# Reading a minibinder's interface with the ribonuclease P protein

Our starting design is a helical minibinder of 76 residues, modelled against the ribonuclease P protein component from Flavobacteriaceae. All structures and changes in binding here are computed predictions, with none measured at the bench.

Target sequence: MKNRFNKTEKLKSKTLIASLFSEGQSVSAYPLRLVYLKIPLSERSQLKVGVSVPKRHFKKAVDRNHIKRLLREGYRLNKVAYFNNIETSYAFMILYIGKKGTTFDEIHTKTQRLFEAFLKKTAP

Starting design: DEIEELLDAIDRSRSKHALPNFIWYVDSSELDEEAIRRLARRIVRRFRHPRIRRGIEKHVVSERTRELFEELLDEA

In silico complex, binder last:
Amino acid sequence: MKNRFNKTEKLKSKTLIASLFSEGQSVSAYPLRLVYLKIPLSERSQLKVGVSVPKRHFKKAVDRNHIKRLLREGYRLNKVAYFNNIETSYAFMILYIGKKGTTFDEIHTKTQRLFEAFLKKTAP
Amino acid sequence: DEIEELLDAIDRSRSKHALPNFIWYVDSSELDEEAIRRLARRIVRRFRHPRIRRGIEKHVVSERTRELFEELLDEA
């Protein structure tokens, strides 16, 4: 399966990241936390998504990159099921707040719970 | 310039969610230690100290981040 995490889905704007952390809300499903902010996007509802692994907790880049890959895979595999009917655009930052030794199965399961919490909190 | 955007965001923040978010940012940022210390000092200046102490107890992921904030709170 090829990477479906498109270039336009990636959260890269430093101004948007600053707004996300100053104004965003959050939900959690340990070891994951999602910080999210509603944003105006031009033509289509879209998610701008970033992942983060604490550098102050995980010193080796290989360990951080491994967890980042798991986080991106968790998002990619669940985004259609949870977000195909989303009416507005969001900036997302998916934070890993757990310890060493996580697995794909843990990340995948907790991503589903995380996205369920998001939809419940943002439901009208 | 990237740190300046975040310093400005801390100064202008009005959301009740901002403090936990900034604590998480300090914990996860790839900025160097001096930049991280600048952000943490701005947080300590911007927010009430009892909120910061409760925030680090509730939301902090790493001991290094807790120690940084406790040092700066003791200096203030």

The binder's first helix lies against target Lys14 and Ala18. Its second helix covers target Phe21 and Ser22 and reaches across the neighbouring strands. Farther along, binder Glu30 and Glu33 form salt bridges with target Lys68 and Arg56, the latter in a positively charged loop.

## 1. V26L

Binder Val26, in the second helix, only grazes target Arg56. In the model, does V26L tighten or loosen the complex?

Result: It loosens the modelled complex. Leucine still just brushes Arg56, while binder Trp24 loses contact with target Val35. The extra bulk may nudge the helix, and the starting design remains the current lead.

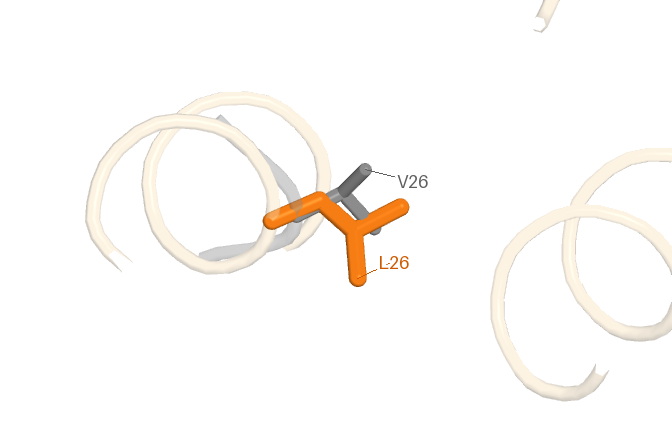
V26L, with no target residue near enough to draw; close-ups show old side chains in gray, new ones in orange and target residues in blue. Throughout, dashed lines are the polar contacts of just the one model drawn; the text goes by what most predictions agree on, which may be fewer bonds.

## 2. I36N and R64K

Binder Ile36, in the third helix, brushes target Arg56. Binder Arg64, in the fifth, makes a backbone hydrogen bond with Arg56, despite the like charges of target Arg56 and Lys59. Does this pair improve predicted binding, or is it a liability?

Result: It's a predicted liability. Neither new residue holds a steady contact, and binder Glu33 loses its salt bridge to Arg56. Other contacts with target Val35 and His57 also go, suggesting a wider loss of fit.

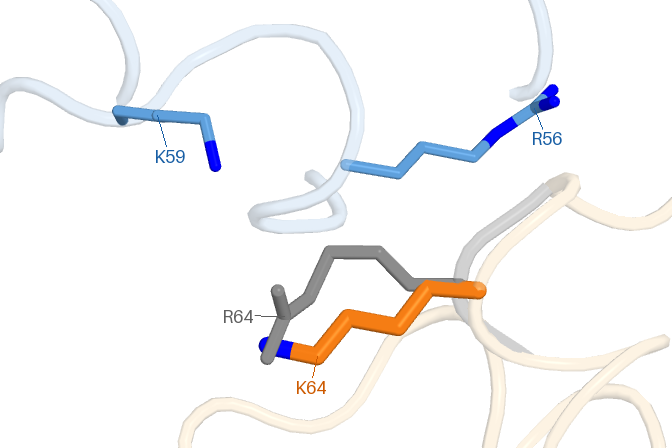
R64K beside target Arg56 and Lys59.

## 3. N21I, E33D, V61N and S62V

Binder Asn21 hydrogen-bonds to the backbone of target Phe21 and Gly24, and binder Glu33 pairs with target Arg56. Binder loop residues Val61 and Ser62 rest on target Ile97 and His57. With these mutations, is predicted binding tightened or loosened?

Result: Greatly loosened, by the look of it, with no reliable placement of the binder. Isoleucine cannot make asparagine's side-chain hydrogen bonds, a plausible cause among four simultaneous changes.

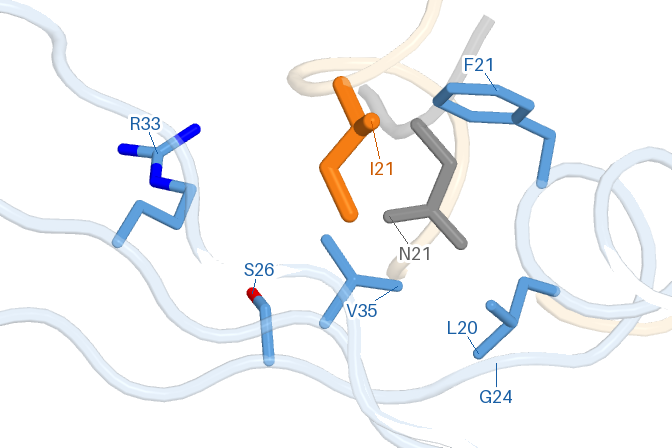
N21I with target Leu20, Phe21, Gly24 and nearby strand residues.

## 4. E2D, Y25L, S29H and L68A

Binder Glu2 lies against target Lys14, and binder Tyr25 against target Phe21. Binder Ser29 and Leu68 skim target Lys55 and Arg56, respectively. How would these mutations change the modelled interaction?

Result: They would weaken it. Leu25 keeps contact with Phe21 and His29 grazes Arg56, but Asp2 and Ala68 hold nothing steadily. The binder shifts, gaining contacts with target Ser22 and Pro54 while the first helix leaves target Ala18 and binder Phe22 leaves Phe21. The exchange appears to be a poor one.

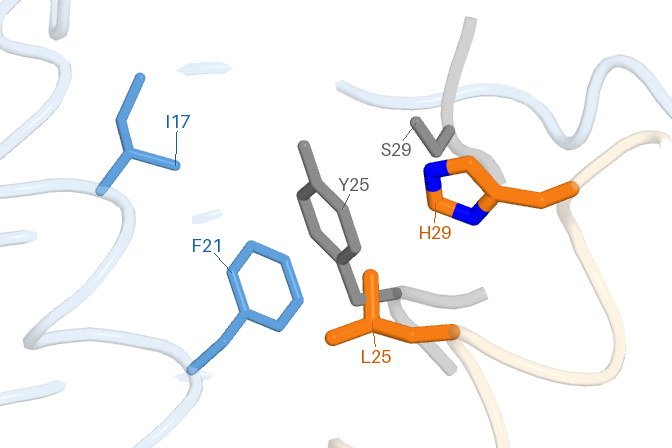
Y25L and S29H, with target Ile17 and Phe21.

## 5. L6N and V26D

Binder Leu6 sits against target Ala18, and binder Val26 lies at the fringe of target Arg56. Does the L6N, V26D candidate retain less predicted affinity than the current lead?

Result: Yes, far less, and the model cannot settle on a binding position. Both mutations replace hydrocarbon with short polar groups that favor helices less, so either may disturb local packing.

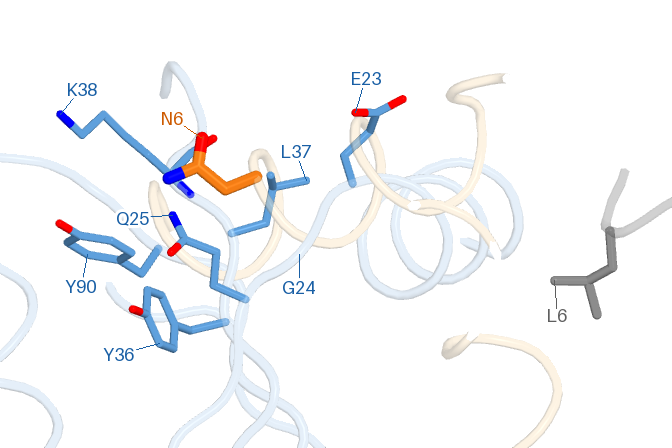
L6N, with the candidate laid onto the earlier design's pose, near target Glu23, Gly24 and Gln25.

## 6. A18V, Y25S, D27N and R64Y

Binder Ala18 and Tyr25 touch target Ser22 and Phe21. Binder Asp27 skirts target Pro54, Lys55 and Arg56, and binder Arg64 hydrogen-bonds with Arg56. Do these mutations tighten or loosen the computed complex?

Result: They loosen it sharply, leaving no dependable predicted arrangement. Serine offers little to cover Phe21, and asparagine removes a negative charge beside a positive loop. Either could matter, but neither is tested alone.

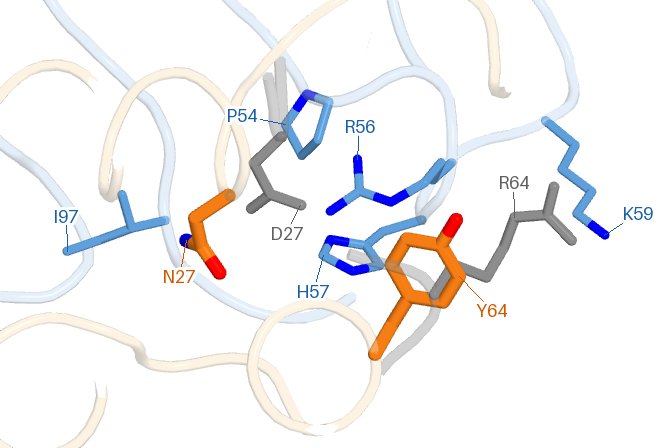
R64Y and D27N near target Pro54, Arg56, His57, Lys59 and Ile97.

## 7. F22N and S29T

Binder Phe22 presses against target Phe21 and Ser22, while binder Ser29 brushes target Lys55. Is this pair an improvement or a liability?

Result: It's a major predicted liability, and the binder's position becomes uncertain. Losing the contact between two aromatic rings seems the likelier cause, although threonine may contribute.

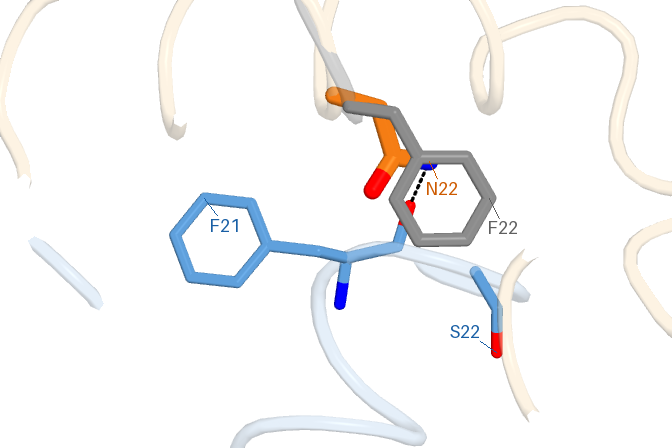
F22N beside target Phe21 and Ser22.

## 8. R14K, N21L, F22V and E30R

Binder Arg14 grazes target Glu23. Binder Asn21 and Phe22 both engage target Phe21, and binder Glu30 touches target Lys55 and pairs with Lys68. With these four mutations, is binding tightened or loosened?

Result: Much loosened in the prediction, which offers no trustworthy complex. The candidate gives up hydrogen-bonding groups and an aromatic ring, and puts a positive charge where the lysines had a negative partner. We cannot separate these effects.

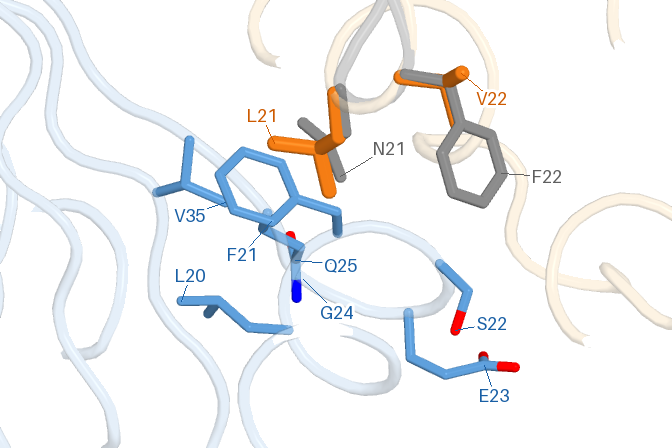
N21L and F22V, with the candidate laid onto the earlier design's pose, near target Phe21, Ser22 and Gly24.

## 9. F22K, W24F, Y25F and I36V

Binder Phe22 and Tyr25 share target Phe21. Binder Trp24 spans target Ser26, Arg33, Val35 and Leu95 on the strands, and binder Ile36 skims target Arg56. How would these mutations change the interaction?

Result: They would be expected to weaken it greatly, and no convincing placement emerges. Charged lysine against Phe21 is a reasonable suspect, since the other substitutions are chemically milder.

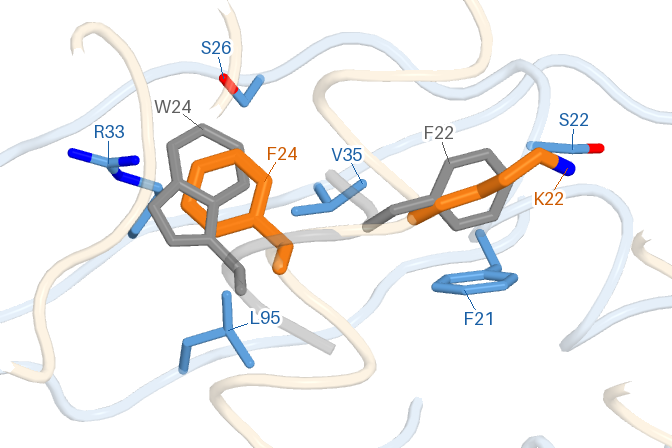
W24F and F22K with target Phe21, Ser22, Arg33, Val35 and Leu95.

## 10. W24R

Binder Trp24 lays its ring across the strand surface that includes target Arg33. Does the W24R candidate retain less affinity than the current lead?

Result: Yes, far less is predicted, with no well-defined bound position. Here a single mutation is responsible. Arginine probably suffers from placing its positive charge beside Arg33.

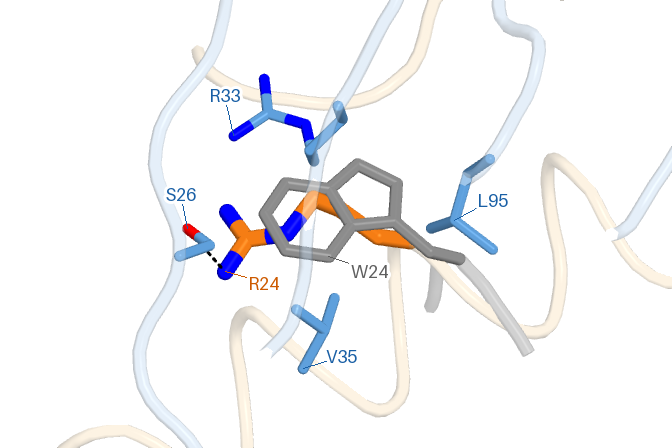
W24R facing target Ser26, Arg33, Val35 and Leu95.

## 11. V26F and S28Q

Binder Val26 lightly touches target Arg56, and binder Ser28, at the end of the second helix, hydrogen-bonds to target Ser52. In the model, does this pair tighten or loosen the complex?

Result: It loosens the modelled complex severely, and the docking is unreliable. Both side chains grow, so crowding is plausible. Every candidate so far that replaces Val26 has fared worse.

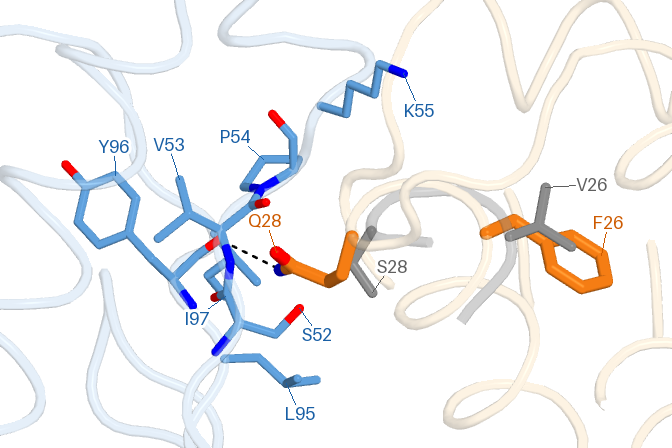
S28Q and V26F near target Ser52, Pro54, Lys55 and Leu95.

## 12. E5H and S28A

Binder Glu5, in the first helix, grazes target Thr15 and Ala18. Binder Ser28 has its hydrogen bond to target Ser52. Does this pair improve binding, or is it a liability?

Result: It improves predicted binding, and this candidate becomes the current lead. His5 rests on target Lys14, while Ala28 touches target Leu95 and bonds to Ser52 through the backbone. Binder Ser29 gains a backbone-to-backbone hydrogen bond with target Lys55, and binder Glu30 shifts its packing from Lys55 to Lys68. Binder Trp24 lets go of target Val35 and Leu95. A small residue at 28 may allow a closer approach, though His5 could share the credit.

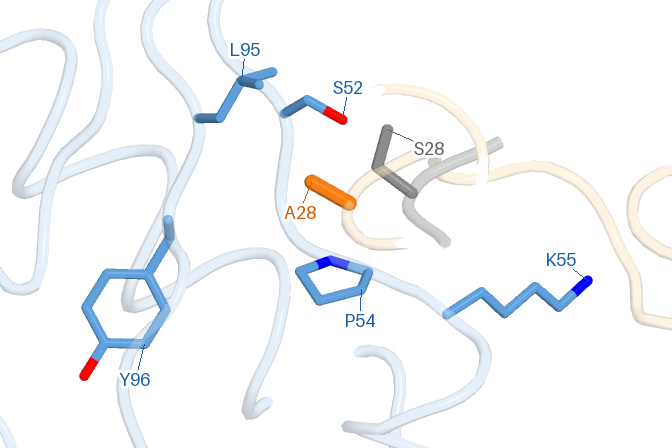
S28A with target Ser52, Pro54, Lys55, Leu95 and Tyr96.

## 13. L6H and W24D

In the current lead, binder Leu6 touches target Ala18, and binder Trp24 leans on target Arg33. With L6H and W24D, is binding tightened or loosened?

Result: Seemingly neither; the prediction is about level, so the pair is not kept. His6 still meets Ala18. Asp24 touches Arg33 and forms a salt bridge with it, and binder His59 adds a hydrogen bond to the same arginine. Charge pairing may make up for the missing ring.

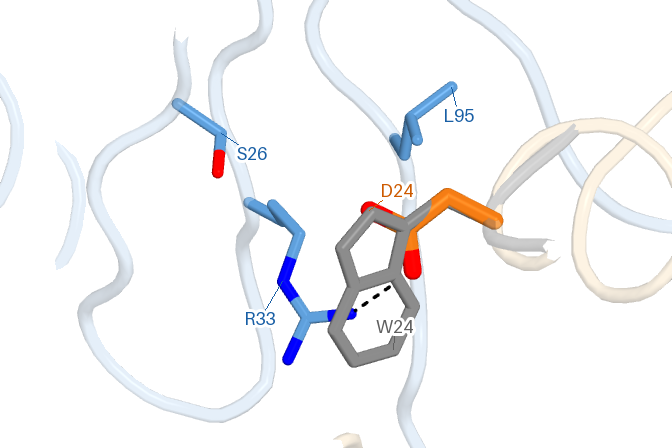
W24D with target Ser26, Arg33 and Leu95.

## 14. W24Y

Binder Trp24 still has target Arg33 as its packing partner. How would W24Y change the modelled interaction?

Result: It would strengthen it, and the mutation joins the current lead. Tyr24 lies against both Arg33 and target Ile97, and hydrogen-bonds to Arg33. Its ring seems to fit this surface better, possibly helped by the hydroxyl group.

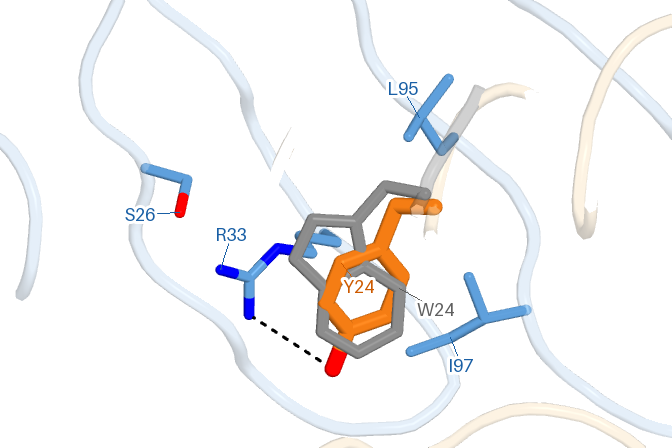
W24Y with target Ser26, Arg33, Leu95 and Ile97.

## 15. D27E and V60E

Binder Asp27 now skims target Pro54, Arg56, His57 and Ile97, while binder Val60, in a loop, rests on target Tyr30. Does the D27E, V60E candidate retain less predicted affinity than the current lead?

Result: No, it holds more, and both mutations carry forward. Glu27 only brushes Pro54, His57 and Ile97, and Glu60 stays on Tyr30. These contacts do not explain the gain, though added negative charge may suit this basic target.

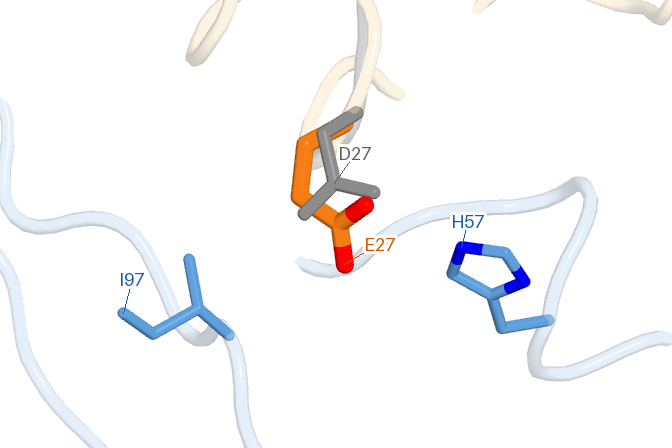
D27E near target His57 and Ile97.

## 16. P20I, L31Q, E60D and R64E

Binder Pro20, in the second helix, has no steady partner. Binder Leu31 grazes target Lys55, and binder Glu60 touches target Tyr30. Binder Arg64 lies on target Arg56 and His57 and bonds to the Arg56 backbone, close to the positive charges of Arg56 and Lys59. Do these mutations tighten or loosen the computed complex?

Result: They tighten it in the model, and all four enter the current lead. Ile20 brushes target Arg33, Gln31 and Asp60 keep their predecessors' partners, and Glu64 makes a backbone hydrogen bond with Arg56. Binder Glu30 gains a salt bridge to the target's own Arg64, and binder Glu2 reaches target Ile17. Relieving charge repulsion and removing a helical proline could both help, but neither is isolated.

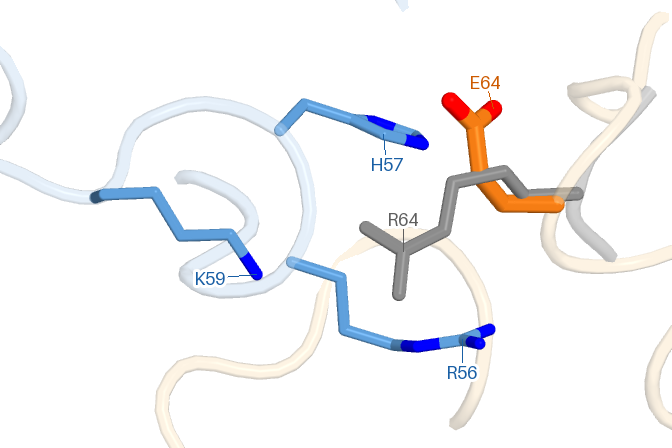
R64E beside target Arg56, His57 and Lys59.

## 17. L6Y and I20R

Binder Leu6 sits on target Ala18, and binder Ile20 lightly touches target Arg33. Does this pair improve binding, or is it a liability?

Result: It's a large predicted liability, and the current lead stands. Tyr6 covers target Ile17 and Ala18, while Arg20 grazes target Gln25 and Ser26. Binder Glu2 loses Ile17, and binder Glu30 loses its salt bridge to target Arg64 and its packing on Lys68. Tyrosine's bulk or a new positive charge near Arg33 may be unsettling the fit.

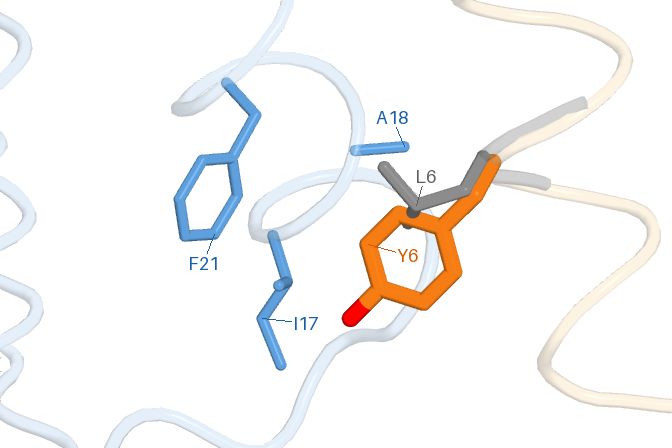
L6Y with target Ile17, Ala18 and Phe21.

## 18. Y24F and I36L

Binder Tyr24 rests on target Arg33 and Ile97, with no hydrogen bond to Arg33 in the current lead. Binder Ile36 skims target Arg56. With Y24F and I36L, is binding tightened or loosened?

Result: Seemingly neither, so the pair is left out after a roughly unchanged prediction. Phe24 keeps both contacts and Leu36 settles against Arg56, while binder Glu64 loses its hydrogen bond there. The ring at 24 may therefore matter more than the hydroxyl.

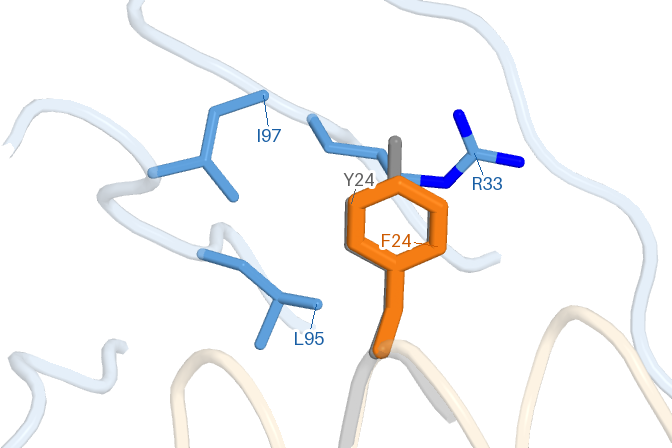
Y24F with target Arg33, Leu95 and Ile97.

## What this target wants

The best design is candidate 16, which differs from the start by E5H, P20I, W24Y, D27E, S28A, L31Q, V60D and R64E. It is predicted to bind far better than the starting design, with a confidently modelled interface.

Final design: DEIEHLLDAIDRSRSKHALINFIYYVEASEQDEEAIRRLARRIVRRFRHPRIRRGIEKHDVSEETRELFEELLDEA

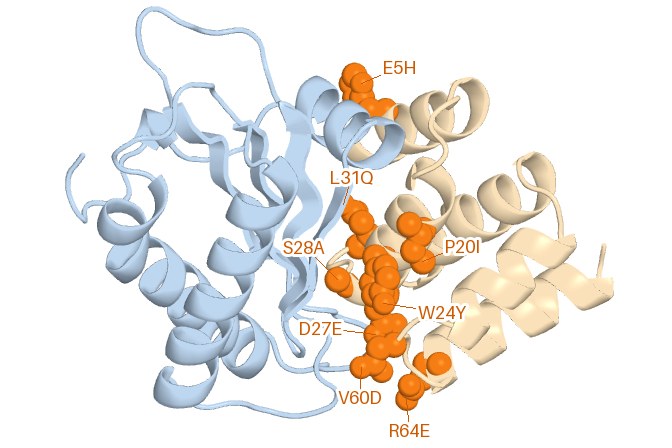
The whole final complex, with the target in pale blue, the binder in pale orange and side chains that differ from the start as orange spheres.

The predictions favor keeping the second helix closely fitted around target Phe21, with binder Asn21 bonding to the target backbone and Phe22 and Tyr25 supplying aromatic cover. That evidence comes from combined mutations. In the first helix, binder Glu2 and His5 meet target Lys14, while Leu6 and Ala9 cover target Ala18.

At binder position 24, facing target Arg33 and Ile97, the predictions favor tyrosine over tryptophan. Phenylalanine and aspartate each appear in a candidate that holds level. Valine is preferred at 26, and a small alanine at 28 accompanies backbone bonding to target Ser52 and Lys55.

Toward the target's basic surface, the predictions favor acidic binder residues: Glu30 for target Arg64 and Lys68, and Glu33 and Glu64 for target Arg56. They argue against positive charge beside target Arg33, larger side chains at binder positions 26 and 28, and giving up the hydrogen bonds and aromatic packing around target Phe21.